Reshaping an antibody against a Hyphomicrobiales tautomerase

An arginine set between two prolines marks a surface loop of the target, a tautomerase from Hyphomicrobiales. The binder is an antibody Fv facing this loop and its neighbouring helices. All structures and shifts in binding described here come from computation, not experiment.

Target sequence: MPLLKIHTIEGRTSEEISTLLDVLHRAMVDSFGVPEDDRYQILSQHPADHLRALDTGLGFTRTKKFVLVEIVSRPRPRAQKELFYEKACSGLLRACGIGSTDVMFTFVTNSDEDWSFGLGQAQFLTGAL

Starting antibody: VH: EVQLQQSGAELVRPGALVKLSCKASGFPFKYATLHWVKQRPEQGLEWIGWINIPSGDAIYDPRFRGKASITADTSSNTAYLQLSSLTSEDAAVYYCATDPEGYRGDGGYWGQGTTLTVSA VL: DIQMTQSPSSLFASLGGKVTITCKASQDINNFLAWFQHKPGKGPRLLIHYASTLQPGIPSRFSGSGSGRDYSFSISNLEPEDIATYYCLQYDHYWTFGGGTKLEIK

Computed backbone of the complex, before any changes:
């Protein structure tokens, strides 16, 4: 049940955004092995001067196509994360024309008690999930 | 309840090919990951590889590339381990294992094991 | 490739006593470590995952601890049914098992 928060620079059409979100969802399903209907995505578009991303000395240049993907999830092993980075970057290049030097990921790890999907209940604690 | 029911013991000749099966029930197989593990006497447990069943992608320990092939059939809820070019080194008990919760990536449940004997 | 070093390879202990088994990873595995009990003729049984979390139905006399590269597993108040081989598993980057610890009780 990961939550994806996706940050982009302004300028994409609704169709381009829909394709981007679908690519990220497919990558998540294929790398984490979660159900297709585990889909929680928030897209935020920012003025270019409100989203500043350099290269951390790695020697590449970001463009206006830059995408930051924040993943909120219970603990996941390194192999799942590495697969997600690979599959997401491949899909974003093929379907969206976004090169891997424009894609940044970060995980925010939480626990069972940190999720309520509705009804004022923590479904991972009640056993419903 | 979660169950992994493995196929019965196999007796095969060197150089042959064998396909072992692991039938799942009690959890959503089509969303799971499944692992295969080899155990020879006094050799401990060796990870062979895993399959991400939703994508069909399999990843192998380098020692088993070219030896093992892992597949899954969601219509029958069955995973398979195929071993080729069998030698005496392949004689072992083979286990399947899964995390039925889908996120942890550990081996929460295991099959009973399939004994493979390789003899001339 | 992550290597796991499990110690000791075998143990003798007394009923009602306590034993401790250790595993050391070649790199940080971020608590993605499990402990298994294995008896002949059966599949391995998961006891502890994520370094210290007991599986449902596992008695509290089993415990796990550690972080980073260094992990420990203990059984207190040993019972005859605890005779088995115990394995650690790192599952942070694929799977690697420790070499195993054969426990015998006098």
């Amino acid at each position: 049940m990961p939550l994806l928060k996706i940050h982009t620079i302004e300028g994409r059409t609704s169709e381009e955004i829909s394709t981007l979100l679908d690519v990220l969802h497919r990558a998540m399903v294929d790398s984490f092995g979660v159900p297709e209907d585990d889909r929680y995505q928030i897209l935020s578009q920012h003025p270019a001067d409100h989203l500043r991303a350099l290269d951390t000395g790695l020697g590449f240049t970001r463009t206006k196509k830059f995408v930051l993907v924040e993943i909120v999830s219970r603990p996941r092993p390194r192999a799942q994360k590495e697969l997600f980075y690979e599959k997401a970057c491949s899909g974003l290049l093929r379907a969206c024309g976004i090169g891997s030097t424009d894609v940044m990921f970060t995980f925010v790890t939480n626990s069972d008690e940190d999720w309520s999907f509705g009804l004022g209940q923590a479904q991972f604690l009640t056993g419903a999930l | 309840e979660v169950q992994l029911q493995q196929s019965g013991a196999e007796l095969v000749r060197p150089g042959a090919l064998v396909k072992l099966s692991c039938k799942a029930s009690g959890f959503p197989f089509k969303y799971a990951t499944l692992h295969w593990v080899k155990q020879r006497p006094e050799q401990g447990l060796e990870w062979i590889g895993w399959i991400n069943i939703p994508s069909g992608d399999a990843i192998y320990d380098p020692r088993f590339r070219g030896k093992a092939s892992i597949t899954a059939d969601t219509s029958s809820n069955t995973a398979y381990l195929q071993l080729s070019s069998l030698t005496s080194e392949d004689a072992a008990v083979y286990y399947c294992a899964t995390d039925p919760e889908g996120y942890r990536g550990d081996g929460g449940y295991w099959g009973q094991g399939t004994t493979l004997t390789v003899s001339a | 490739d992550i290597q796991m070093t499990q110690s000791p390879s075998s143990l003798f202990a007394s009923l009602g006593g306590k034993v401790t088994i250790t595993c050391k990873a070649s790199q940080d595995i971020n608590n993605f470590l499990a402990w298994f009990q294995h008896k002949p003729g059966k599949g391995p049984r998961l006891l502890i995952h994520y370094a210290s979390t007991l599986q449902p139905g596992i008695p509290s006399r089993f415990s796990g601890s550690g972080s980073g590269r260094d992990y420990s597993f203990s059984i207190s108040n040993l019972e005859p049914e605890d005779i088995a081989t115990y394995y650690c598993l790192q599952y942070d980057h694929y799977w690697t098992f420790g070499g195993g610890t054969k426990l015998e009780i006098k």

Residues are numbered sequentially along each chain, without an antibody numbering scheme. Each design modifies the current lead, the best one so far.

1. For heavy-chain Ser55Asp, the computed result is tighter binding. In CDR-H2, serine rests against target Asp30, whereas aspartate forms a salt bridge with target Lys87. That charge pairing probably explains the gain, although heavy-chain Tyr31 also picks up contact with target Gly33. This design becomes the current lead.

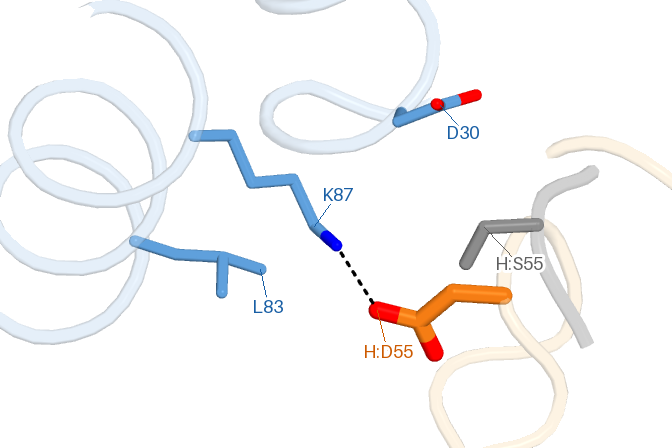
Heavy-chain Ser55Asp, with the old side chain gray, the new one orange, and target Asp30, Leu83 and Lys87 blue. Only one of the repeated predictions is pictured each time, with dashes for its possible hydrogen bonds; the text counts only contacts that most of the models share.

2. Compared with the current lead, the design carrying heavy-chain Tyr31Leu and Ile59Tyr with light-chain Phe32Leu gains predicted affinity. In CDR-H1, Leu31 still covers target Gly33, Val34 and Pro35, but loses Val29 and a hydrogen bond to the Glu36 backbone. Heavy-chain Tyr59 grazes target Leu83, where isoleucine had no lasting contact. In CDR-L1, Leu32 keeps only Pro77 of the target's Pro75-Arg76-Pro77 loop. These mostly reduced contacts do not explain the gain. All three replacements carry forward.

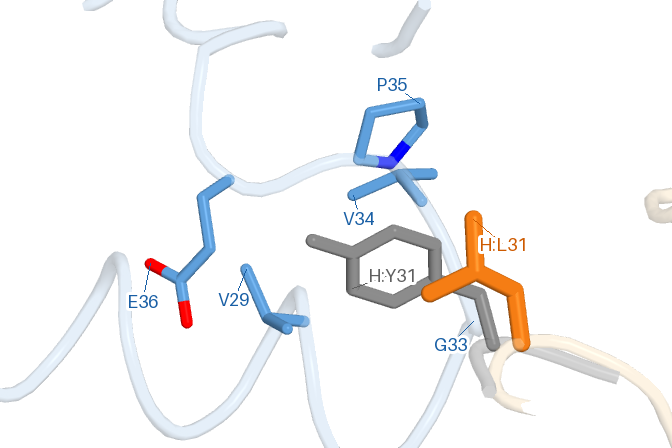
Heavy-chain Tyr31Leu beside target Val29, Gly33, Val34, Pro35 and Glu36.

3. In the model, heavy-chain Gly105Arg with light-chain Leu32Phe and Tyr94Phe appears roughly neutral for binding. In CDR-H3, a glycine that brushes target Pro77 becomes an arginine that pairs with target Asp112 but approaches the like-charged Arg74. Light-chain Phe32 again spans the proline-flanked loop, and either ring at light-chain 94 only skims target Ala79. The pose shifts, moving heavy-chain Tyr103 from target Arg74 to Pro35. Gains and costs may cancel, and the current lead stays.

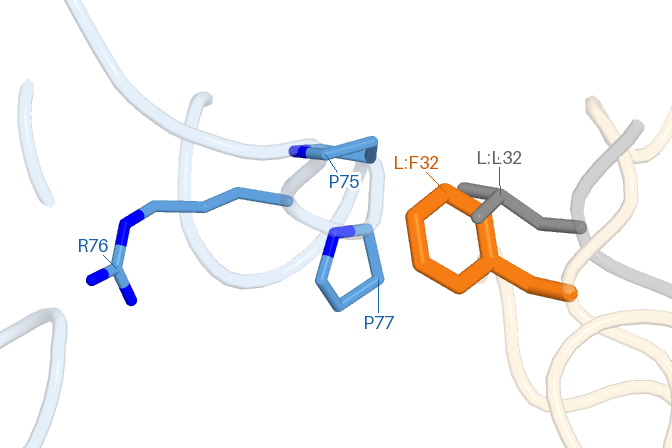
Light-chain Leu32Phe with target Pro75, Arg76 and Pro77.

4. Heavy-chain Asn52Gly and Gly105Arg with light-chain Leu32Phe are flagged for a predicted affinity gain. The arginine and phenylalanine repeat their contacts from design 3, while glycine gives up a hydrogen bond to the target Asp30 backbone. As the pose shifts, heavy-chain Asp57 gains a salt bridge to target Lys87, and heavy-chain Leu31 leaves target Gly33 and Val34. Glycine may let CDR-H2 settle differently, but this design also differs from design 3 in keeping light-chain Tyr94, so the cause is not isolated. All three replacements are kept.

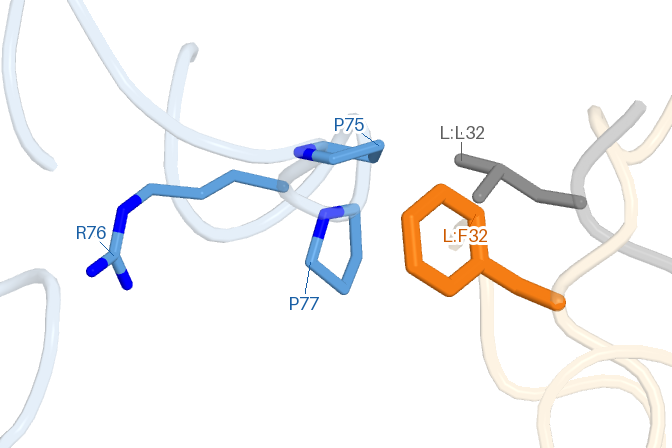
Light-chain Leu32Phe against target Pro75, Arg76 and Pro77.

5. For light-chain Phe32Tyr, Tyr50His and Tyr91Leu, computed binding is far weaker. The original rings all face the proline-flanked loop: Phe32 lies along it, Tyr50 meets target Pro75, and Tyr91 brushes target Pro77. The variant has no reliable pose, so its contacts are unknown. Aromatic faces suit proline rings, and disturbing this set may be the cost. The current lead stands.

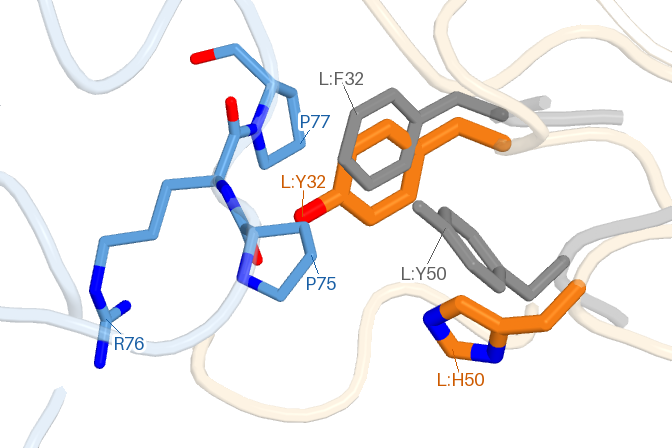
Light-chain Phe32Tyr and Tyr50His, laid onto the earlier pose, with target Pro75, Arg76 and Pro77.

6. Against the current lead, heavy-chain Asp57Leu and Tyr59Gly with light-chain Tyr94Thr bring a large predicted loss of affinity. Beforehand, these positions respectively pair with target Lys87, rest on Leu83 and skim Ala79. The new arrangement is uncertain, but leucine cannot form a salt bridge and glycine has no side chain to pack, either of which could matter. None is kept.

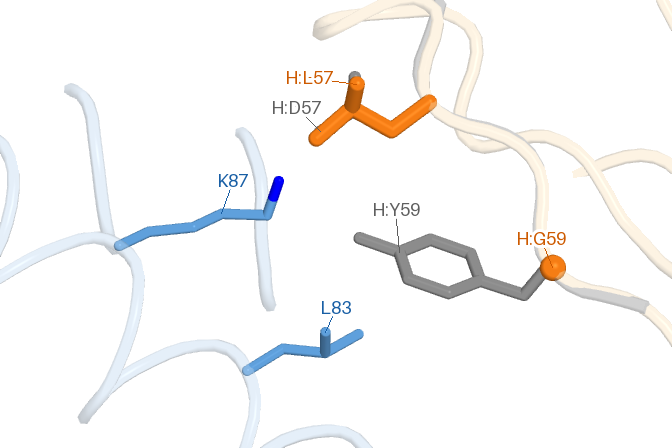
Heavy-chain Tyr59Gly and Asp57Leu, laid onto the earlier pose, with target Leu83 and Lys87.

7. As modelled, heavy-chain Leu31Ser with light-chain His93Tyr appears to boost binding. Serine trades leucine's packing on target Pro35 for glancing contact along Gly33 to Pro35. In CDR-L3, tyrosine preserves histidine's contacts with target Arg78 and Ala79 and its hydrogen bond to Glu82, and now also lies against Glu82. The larger ring plausibly covers this helix better, though neither replacement is tested alone. Both enter the current lead.

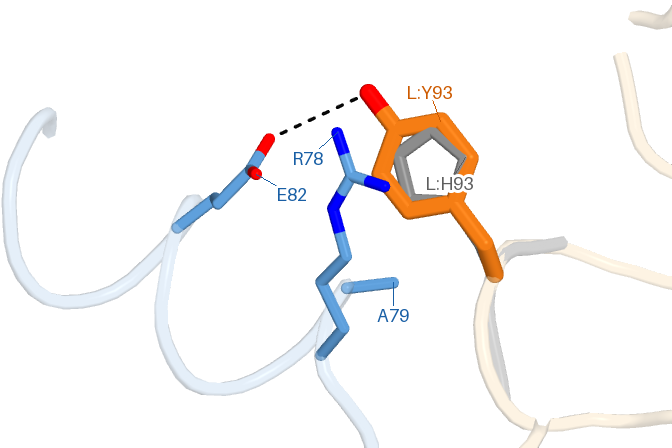
Light-chain His93Tyr with target Arg78, Ala79 and Glu82.

8. The prediction flags heavy-chain Pro54Tyr and Tyr103Trp with light-chain Asp92Ser for a large affinity loss. Heavy-chain Tyr54 exchanges proline's contact with target Val29 for Arg26, Asp30 and Glu36. Heavy-chain Tyr103 lies on target Val34, Pro35 and Asp38 and hydrogen-bonds to Asp38, whereas tryptophan merely grazes target Pro77 and Gln80. Light-chain Ser92 retains the backbone pairing with target Arg78 and Ala79 but drops a further hydrogen bond to Arg78. The salt bridge to target Asp112 also goes. These losses seem to outweigh the new contacts, and the design is set aside.

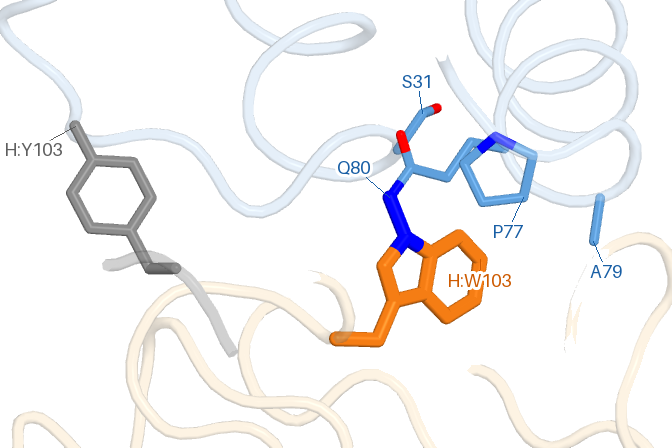
Heavy-chain Tyr103Trp, with the old binder laid onto the new pose, near target Ser31, Pro77, Ala79 and Gln80.

9. For heavy-chain Pro54Val, Asp55Arg and Tyr103Trp, the calculation gives much weaker binding. No dependable pose emerges. The replacements remove the proline on target Val29, put a positive charge where aspartate pairs with target Lys87, and take away the hydroxyl available to target Asp38. Any of these could contribute, and the current lead is unchanged.

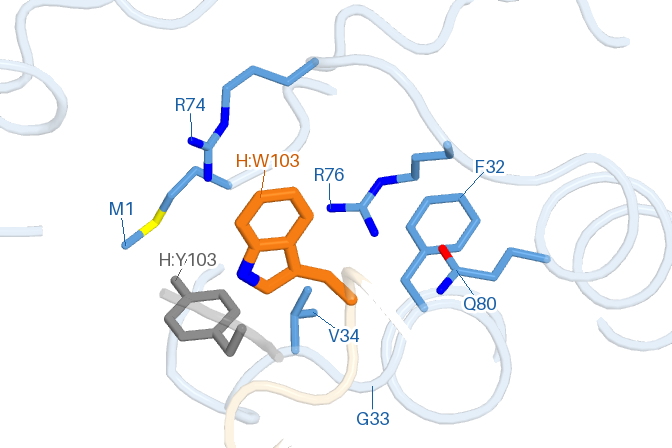
Heavy-chain Tyr103Trp, laid onto the earlier pose, near target residues including Val34, Arg74 and Arg76.

10. Relative to the current lead, heavy-chain Tyr59His with light-chain Tyr93Phe and Tyr94Asp shows a steep fall in predicted affinity. In the lead, heavy-chain Tyr59 rests on target Leu83 and hydrogen-bonds to Lys87, while light-chain Tyr93 bonds to target Glu82. The variant cannot be placed with confidence. Losing those hydroxyls may hurt, as may introducing an acid beside target Ala79, a helical turn from Glu82. Nothing carries forward.

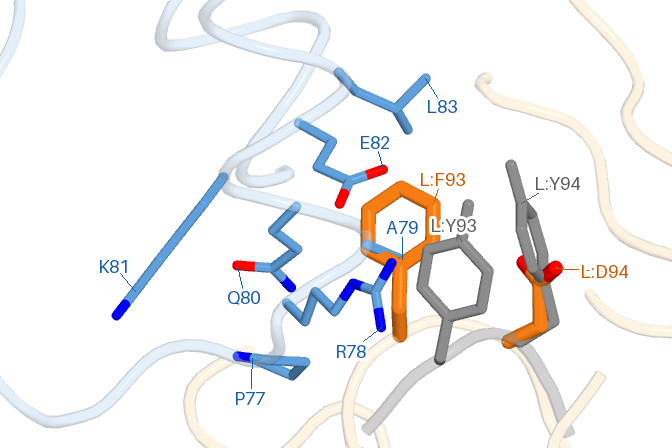
Light-chain Tyr93Phe and Tyr94Asp, laid onto the earlier pose, with target Pro77 through Leu83.

11. In the model, light-chain Phe32Leu alone appears to compromise binding severely. Phenylalanine covers target Pro75, Arg76 and Pro77, and leucine yields no trustworthy pose. Yet the same replacement is part of the predicted gain in design 2. The need for the ring therefore seems to depend on the surrounding interface, perhaps on the pose adopted in design 4. Phenylalanine stays.

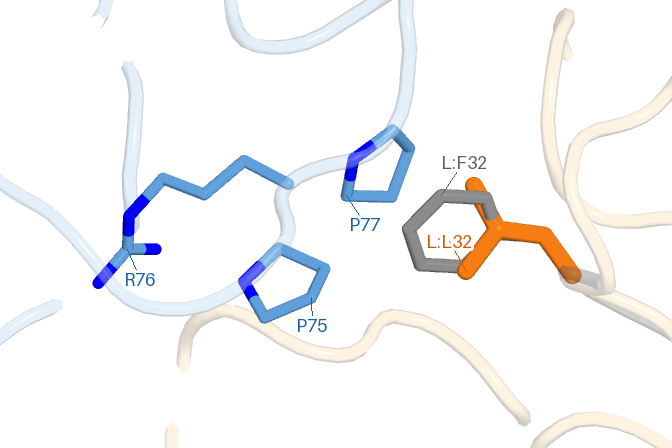
Light-chain Phe32Leu, laid onto the earlier pose, with target Pro75, Arg76 and Pro77.

12. Heavy-chain Asp55Arg and Arg105Pro with light-chain Tyr93Asn are flagged for a major loss of computed affinity. Heavy-chain Arg55 forms a salt bridge with target Asp30 in place of aspartate's bridge to Lys87. Proline loses the pairing with target Asp112, and asparagine keeps only a faint touch on target Ala79. The pose shifts, and heavy-chain Tyr103 loses its bond to target Asp38. One new charge pair apparently cannot repay all this, so the current lead remains.

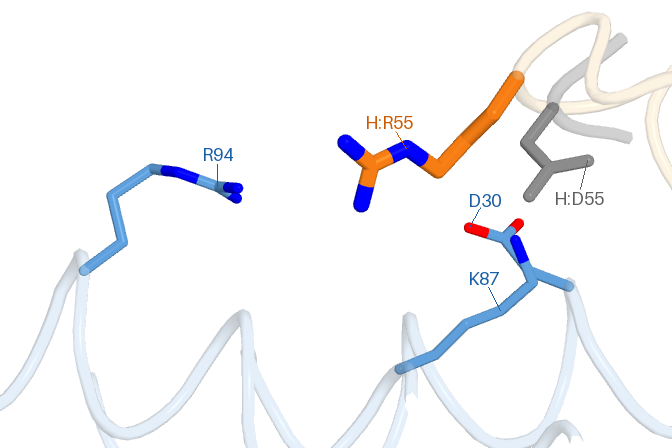
Heavy-chain Asp55Arg with target Asp30, Lys87 and Arg94.

13. For light-chain Phe32Gln, computed binding is much weaker. The phenylalanine lying along target Pro75 to Pro77 gives way to a flexible, polar side chain, and no credible pose results. Together with design 11, this suggests that the current lead relies on a broad nonpolar face here. The replacement is dropped.

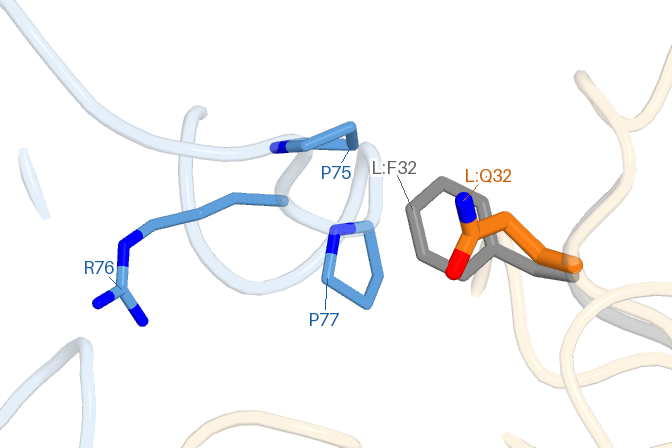
Light-chain Phe32Gln, laid onto the earlier pose, with target Pro75, Arg76 and Pro77.

14. Compared with the current lead, heavy-chain Arg105Tyr shows essentially no change in predicted affinity. The salt bridge to target Asp112 disappears, but so does the like-charge approach to Arg74. Tyrosine instead hydrogen-bonds to target Arg76 and the backbone of target Phe32, and lies against Pro77 and Gln80. Heavy-chain Tyr103 moves onto target Arg74, giving up Val34, Pro35 and its bond to Asp38. The two contact sets seem comparable in value, and arginine is retained.

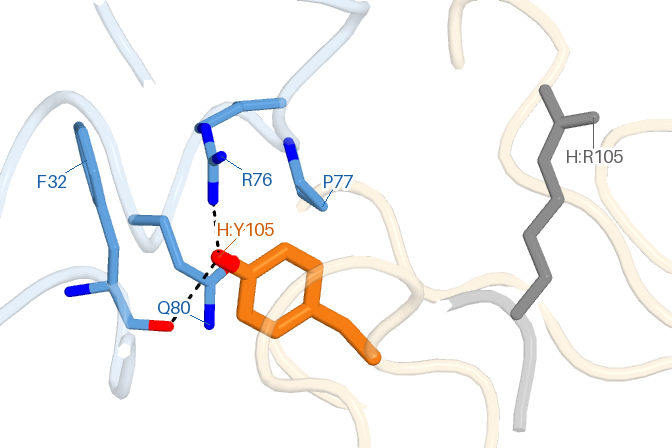
Heavy-chain Arg105Tyr, with the old binder laid onto the new pose, near target Phe32, Arg76, Pro77 and Gln80.

15. As modelled, heavy-chain Asp57Glu, Tyr59Glu and Tyr103His appear to impair binding greatly. With no reliable pose, only the old contacts offer clues. The longer acid may fit target Lys87 less well, glutamate is a poor substitute for a ring on target Leu83, and histidine may fall short of target Asp38. The current lead holds.

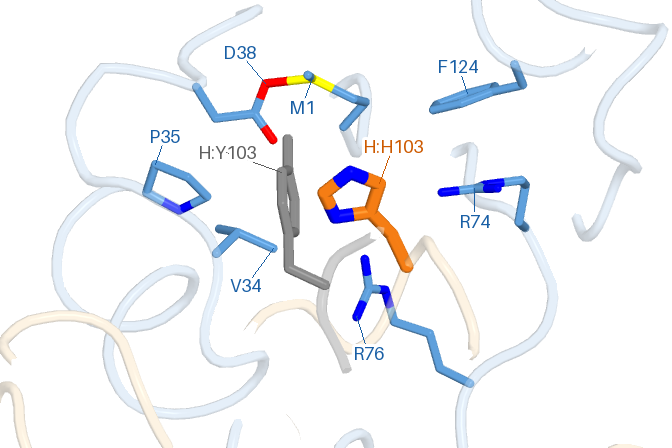
Heavy-chain Tyr103His, laid onto the earlier pose, near target residues including Val34, Pro35 and Asp38.

The best overall is design 7, predicted to bind far better than the start. It carries heavy-chain Tyr31Ser, Asn52Gly, Ser55Asp, Ile59Tyr and Gly105Arg, plus light-chain His93Tyr.

Final antibody: VH: EVQLQQSGAELVRPGALVKLSCKASGFPFKSATLHWVKQRPEQGLEWIGWIGIPDGDAYYDPRFRGKASITADTSSNTAYLQLSSLTSEDAAVYYCATDPEGYRRDGGYWGQGTTLTVSA VL: DIQMTQSPSSLFASLGGKVTITCKASQDINNFLAWFQHKPGKGPRLLIHYASTLQPGIPSRFSGSGSGRDYSFSISNLEPEDIATYYCLQYDYYWTFGGGTKLEIK

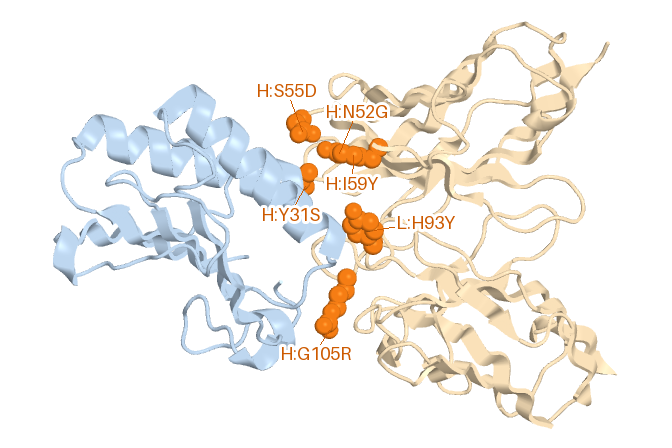
The final complex, with the target pale blue, the binder pale orange and side chains that differ from the start as orange spheres.

The predictions favor aromatic cover for the target's proline-flanked loop and acidic partners for target Lys87. Single replacements support phenylalanine at light-chain 32, in the final setting, and aspartate at heavy-chain 55. Less direct evidence, from combined replacements, favors heavy-chain Asp57 on target Lys87 and light-chain Asp92 along the target Arg78 backbone. It also favors tyrosines at light-chain 50 on target Pro75, light-chain 93 on target Arg78 and Glu82, heavy-chain 59 on target Leu83, and heavy-chain 103 on target Pro35 and Asp38. Heavy-chain 105 accepts either arginine or tyrosine.

For this interface, the predictions argue against leucine or glutamine at light-chain 32, and against combinations that reverse the charge at heavy-chain 55 or replace those contacting tyrosines.